The binding site on this bacterial bifunctional deaminase-reductase C-terminal domain-containing protein posed a mixed chemical problem. A 66-residue helical minibinder had to cover methionines and aromatic rings while accommodating the charges and exposed backbone among them. Every structure and binding outcome described here was computed, not measured.

Target sequence: MTDASTGKVVVNRAMSLDGFIAGPGHTMDWIFEHITSATFPEVMAATGAMLIGRGTYEVGKRMSDENTDYDGGAQFVLTHRPPDEPDPNVTFLTCDIEEAVATARRAAGAKNLEILGADVAAQCLRRGLVDEILVYVLPVLLGDGVRFAPPGLDRIDLEPFSNVQSGGVTMLRFHVRK

Starting binder: MTEEEREREEEFERRVRRALERLKEEKARLRRMLARGEGDEEDIRMRLGLTPRSFYRALLRFYPYL

Each binder mutant was compared with its parent, the best design up to that point.

## E26Q/P64D

Glu26, in helix 1, hydrogen-bonded to target Ser37, while Pro64, in the tail, lay against target Ile21, Ala22 and Met28. The mutant's predicted hold was looser than the parent's, and no reliable pose emerged. A carboxylate may have suited the proline's nonpolar surroundings poorly, but either mutation could have been responsible.

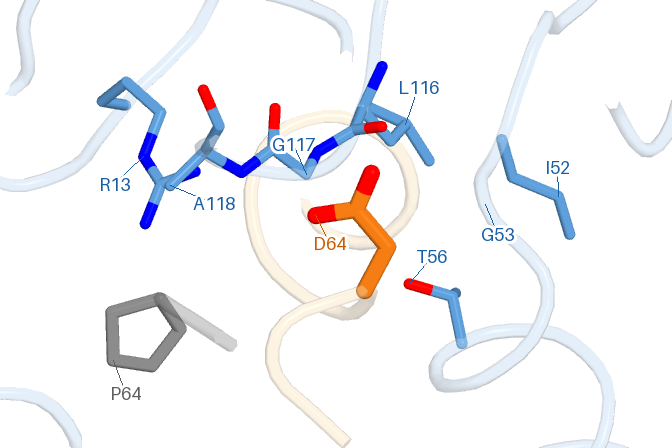
P64D laid onto the parent's pose, with the old side chain gray, the new one orange, and target residues including Arg13, Thr56 and Leu116 blue. Throughout, dashed lines are the polar contacts of just the one model drawn; the text counts only contacts that most of the models share.

## P64W

Here Pro64 alone changed, bringing an indole to its place beside target Ile21, Ala22 and Met28. This hurt predicted binding. The binder could not be placed with confidence, suggesting a need for proline's compactness or rigidity.

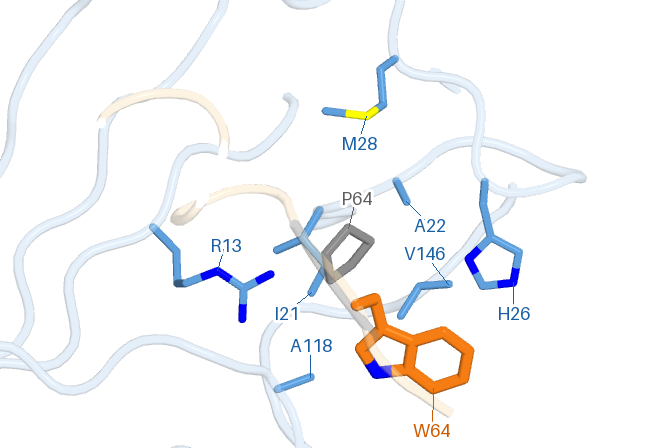
P64W with target Ile21, Ala22, His26 and Met28.

## L66D

The C-terminal Leu66 rested on target Gly55 and Thr56 and made main-chain hydrogen bonds with target Ala118 and Asp119. L66D was a predicted gain for binding and became the parent. The aspartate hydrogen-bonded to the backbone of target Ala118, Asp119 and Val120. Free amide groups at the start of a helix welcome a carboxylate, which probably outweighed repulsion from target Asp119.

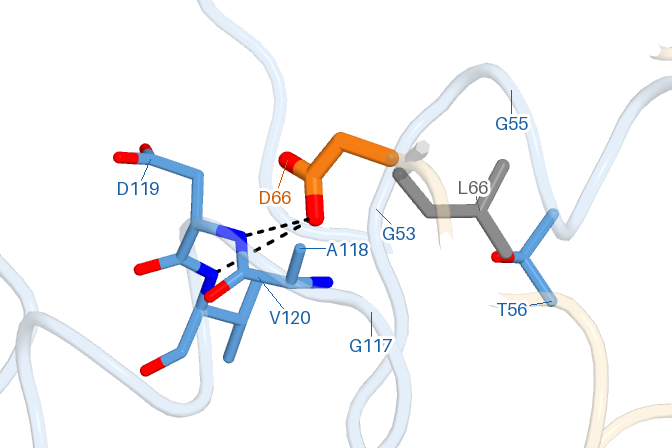
L66D with target Gly117, Ala118, Asp119 and Val120.

## E13H/A19L

In helix 1, Glu13 formed a salt bridge with target Arg62, and Ala19 touched target Phe32. The modelled hold was neither firmer nor looser, so the parent stayed. His13 hydrogen-bonded to the backbone of target Val59 and Leu19 reached target Ile35, perhaps offsetting the lost bridge.

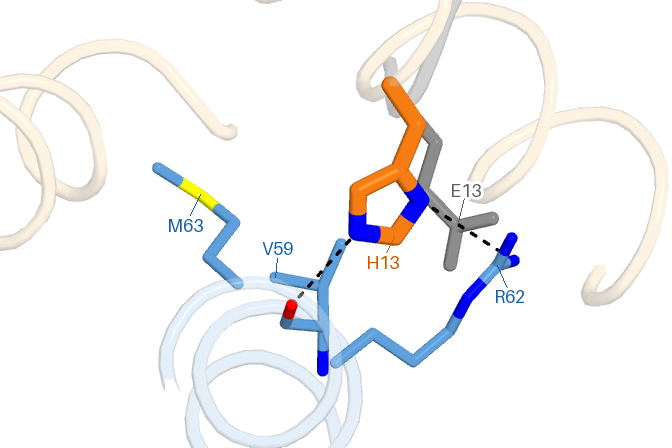
E13H with target Val59, Arg62 and Met63.

## L30R/L60F

Leu30, in helix 1, grazed target Ser37, and Leu60, in helix 3, sat against target Thr56 and Gly60. Together the mutations hurt computed binding. Arg30 remained peripheral, while Phe60 added target Val59 and Met63. Helix 1 lost contacts with target Ser37, so the ring may have shifted the binder, though its effect was not isolated.

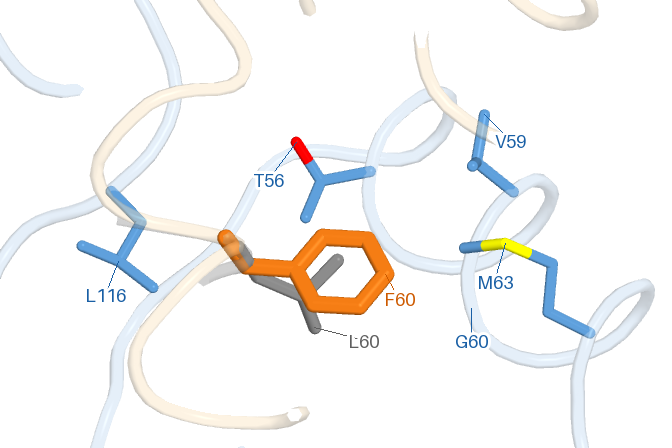
L60F with target Thr56, Val59, Gly60 and Met63.

## R57N

Arg57, in helix 3, leaned on target Tyr70 and hydrogen-bonded to target Gln75. R57N was predicted to be binding-neutral and was not kept. Asparagine hardly reached either partner, suggesting that those contacts were dispensable or compensated elsewhere.

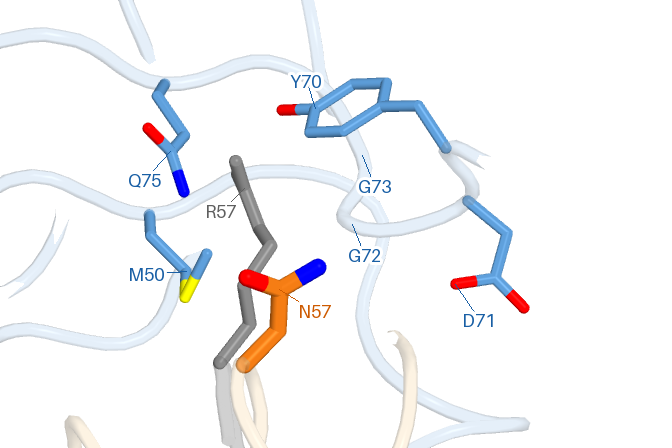
R57N with target Tyr70 and Gln75.

## R61E

Arg61, in helix 3, paired with target Glu114 and lay along target Leu116. The mutant's predicted hold was far looser, with no dependable pose. Reversing the charge probably turned a salt bridge into repulsion.

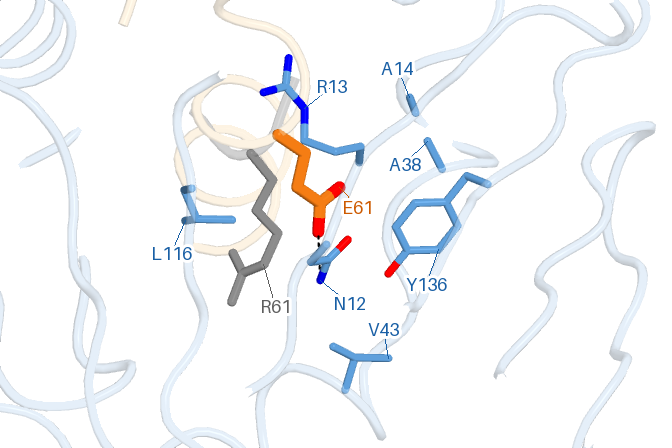
R61E with target Asn12, Leu116 and Tyr136.

## R53K/Y65P

Arg53, in helix 3, skimmed the target around Thr68. In the tail, Tyr65 contacted target Ala22 and Met28 and hydrogen-bonded to target His26. The pair greatly hurt predicted binding and left no convincing pose. Proline, which removes the phenol and restricts the backbone, seemed the likelier cause, but neither mutation was tested alone.

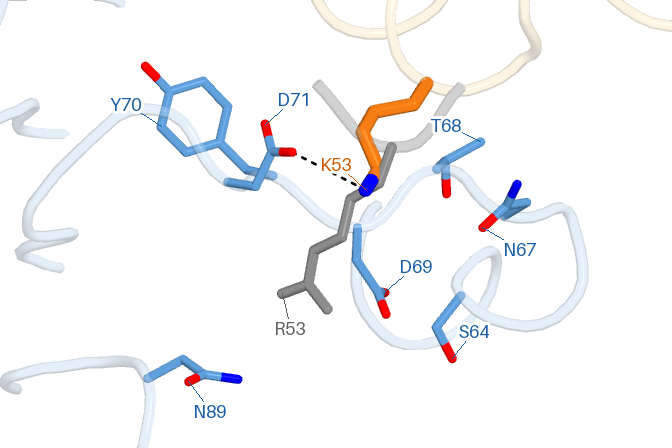
R53K with target Thr68, Asp69 and Tyr70.

## D66Y

The binder's terminal Asp66 engaged the target backbone from Ala118 to Val120. D66Y was a predicted loss for binding. Tyrosine only brushed this site and lost the hydrogen bonds, supporting the idea that a small carboxylate capped the target helix.

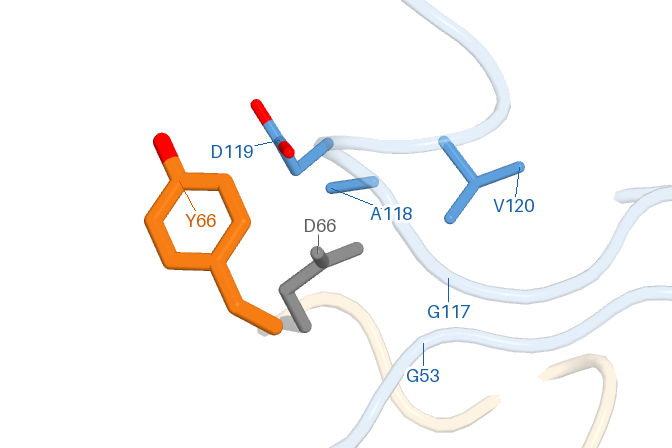
D66Y with target Ala118, Asp119 and Val120.

## R15G/V16A

In helix 1, Arg15 lay across target Met28, Asp29 and Phe32, and Val16 touched target Phe32 and Met63. The computed hold was firmer, and this mutant became the parent. Ala16 still met target Phe32, which Gly15 scarcely reached, while binder Pro64 gained a main-chain hydrogen bond with target Ala118. Smaller side chains may have let the binder settle differently, but the local contacts did not explain the gain.

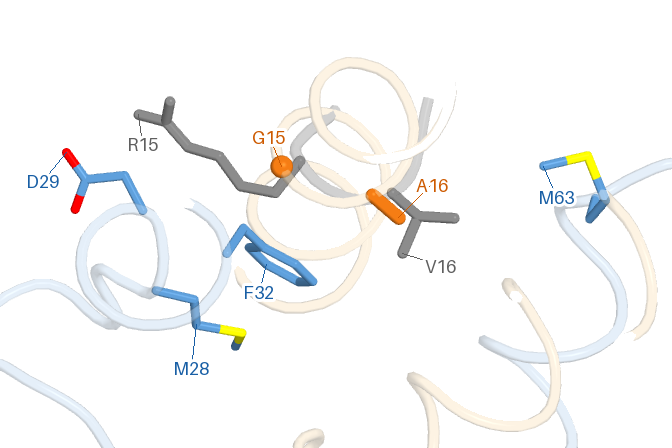
R15G/V16A with target Met28, Asp29, Phe32 and Met63.

## E26N/R57N

Binder Glu26 hydrogen-bonded to both the side chain and backbone of target Ser37, while binder Arg57 now contacted target Met50 and Gly73. The mutations severely hurt predicted binding, and the pose became uncertain. Since R57N had been neutral in an earlier parent, suspicion fell on Asn26, perhaps too short to reach the serine.

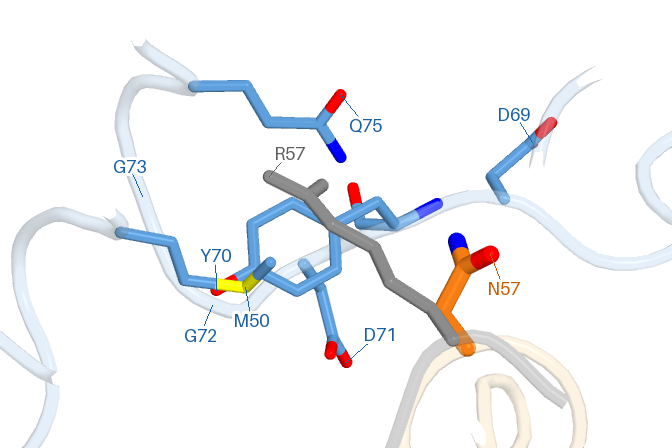
R57N with target Met50, Gly73 and Gln75.

## R8N/Y56L

Arg8, in helix 1, rested on target His26. Tyr56, in helix 3, covered target Gly60 and Met63 and hydrogen-bonded to the backbone of target Val59. R8N/Y56L was a predicted gain and was carried forward. Binder Asn8 and Glu7 both hydrogen-bonded to target His26, while Leu56 kept the methionine contact. Better polar pairing, a trimmer hydrophobic side chain, or both could have helped.

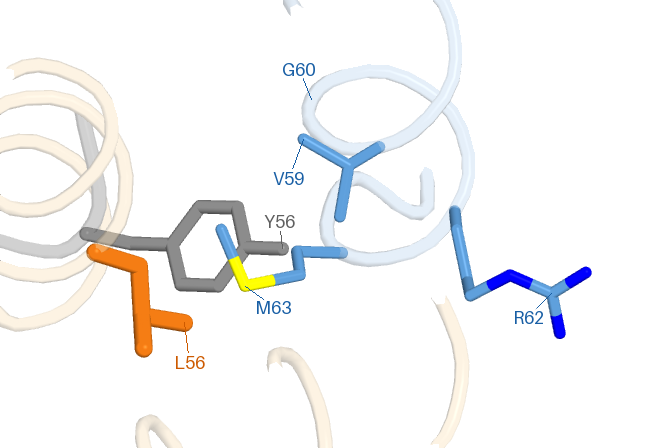
Y56L with target Val59, Gly60 and Met63.

## E26T/A58W

Binder Glu26 still held target Ser37, and Ala58, in helix 3, sat against target Phe40. The modelled hold was far looser, with no trustworthy placement. Threonine may have fallen short of the serine, or tryptophan may have crowded the phenylalanine.

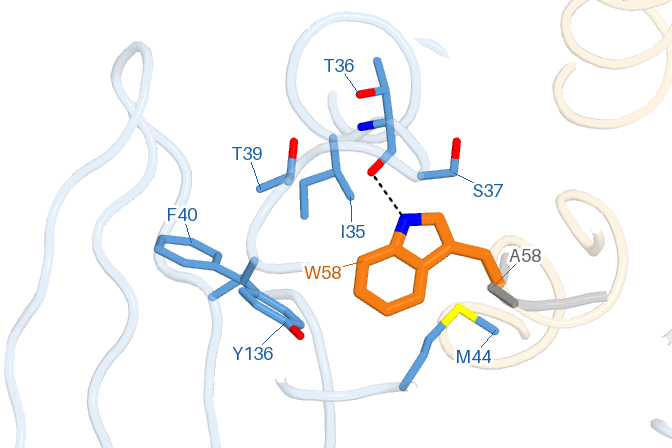
A58W with target Ile35, Phe40 and Met44.

## L60F

In this parent, Leu60 of helix 3 fitted against target Val59, Gly60 and Met63. On its own, L60F greatly hurt predicted binding. Phenylalanine traded target Met63 for Thr56, and helix 1 lost polar contacts with target His26 and Met63. The rigid ring was probably too bulky to lie so close to the target helix.

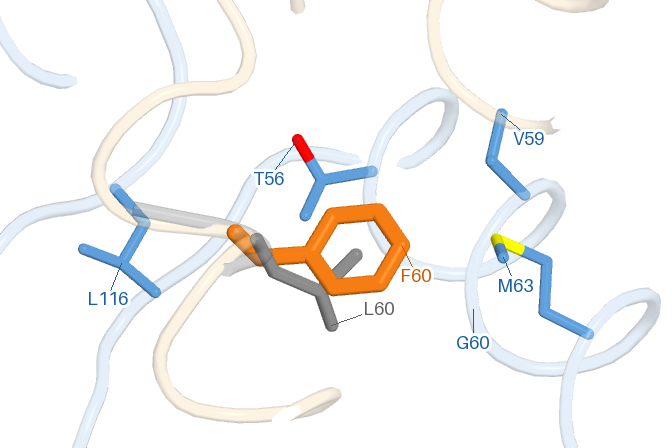
L60F with target Thr56, Val59, Gly60 and Met63.

## L60M

The same leucine, against target Val59, Gly60 and Met63, next became methionine. L60M was a predicted loss, though a smaller one. Met60 also traded target Met63 for Thr56, suggesting that leucine's shape mattered as well as its hydrophobicity.

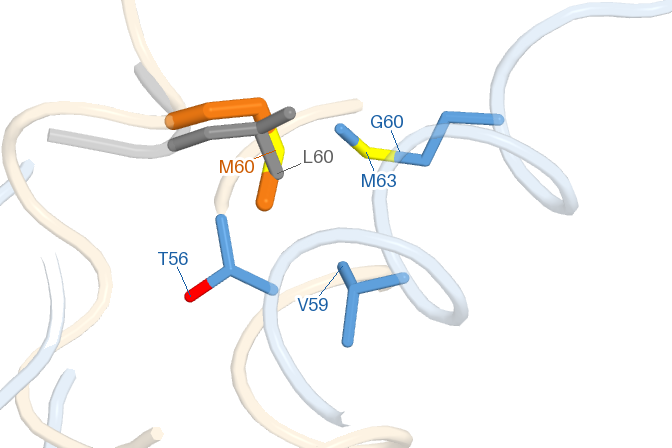
L60M with target Thr56, Val59, Gly60 and Met63.

## F12Q

Phe12, in helix 1, nestled among target Met28, Phe32, Val59 and Met63. The mutant's computed hold was far looser. Glutamine touched only target Thr27 and Met28, presumably leaving the hydrophobic cluster poorly filled.

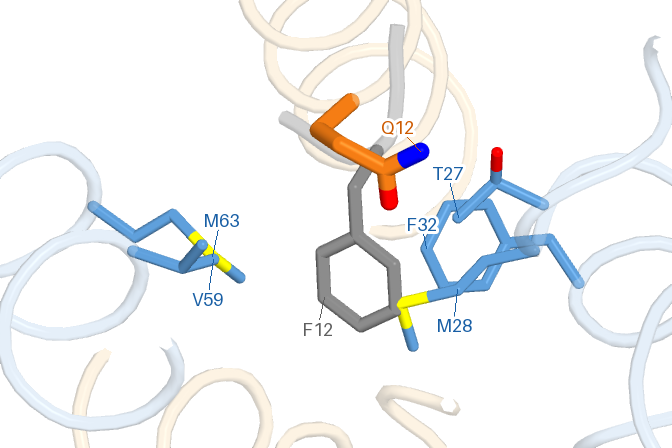
F12Q with target Met28, Phe32, Val59 and Met63.

## R29E

Arg29, in helix 1, had no lasting contact with the target. R29E neither helped nor hurt predicted binding and was not kept. Glutamate also stayed clear of the target, which probably explained the tolerance.

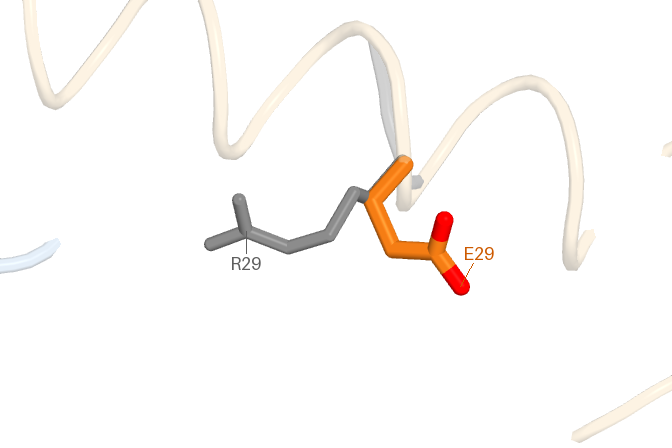
R29E, with no target residue near enough to draw.

## What the predictions favored

The best design overall was R8N/R15G/V16A/Y56L/L66D, predicted to bind far better than the start through a confidently modelled interface.

Final binder: MTEEERENEEEFERGARRALERLKEEKARLRRMLARGEGDEEDIRMRLGLTPRSFLRALLRFYPYD

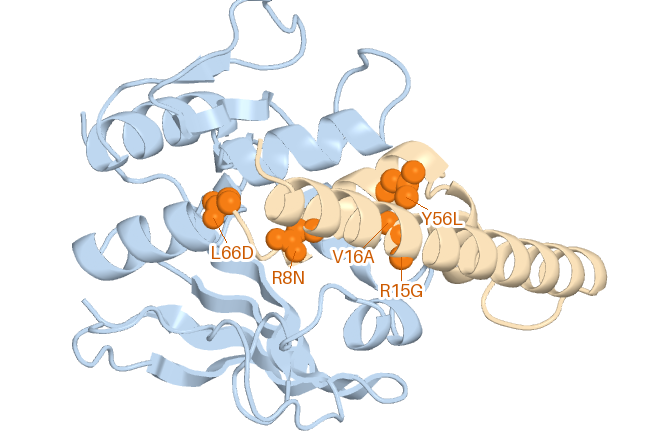
The final complex, with the target pale blue, the binder pale orange and side chains differing from the start as orange spheres.

The predictions favored a closely fitted hydrophobic center, with binder Phe12 in the target's cluster around Phe32 and binder Leu60 against the helix bearing target Gly60. Binder Phe55, Leu59 and Phe62 covered target Ile35 and Phe40, though they were never varied. Smaller residues were favored at binder positions 15 and 16, and at 8 and 56, but were tested only as pairs.

Around that center, the models preferred binder Arg61 opposite target Glu114, a compact proline at 64, and aspartate at 66 against the target backbone at Ala118 to Val120. Glutamate at 26, reaching target Ser37, also looked worth keeping, although it never changed alone. The changes to avoid in the binder were a polar replacement at 12, phenylalanine or methionine at 60, charge reversal at 61, and bulky aromatics at 64 or 66. On less direct evidence, the predictions also argued against tryptophan at 58 and proline at 65.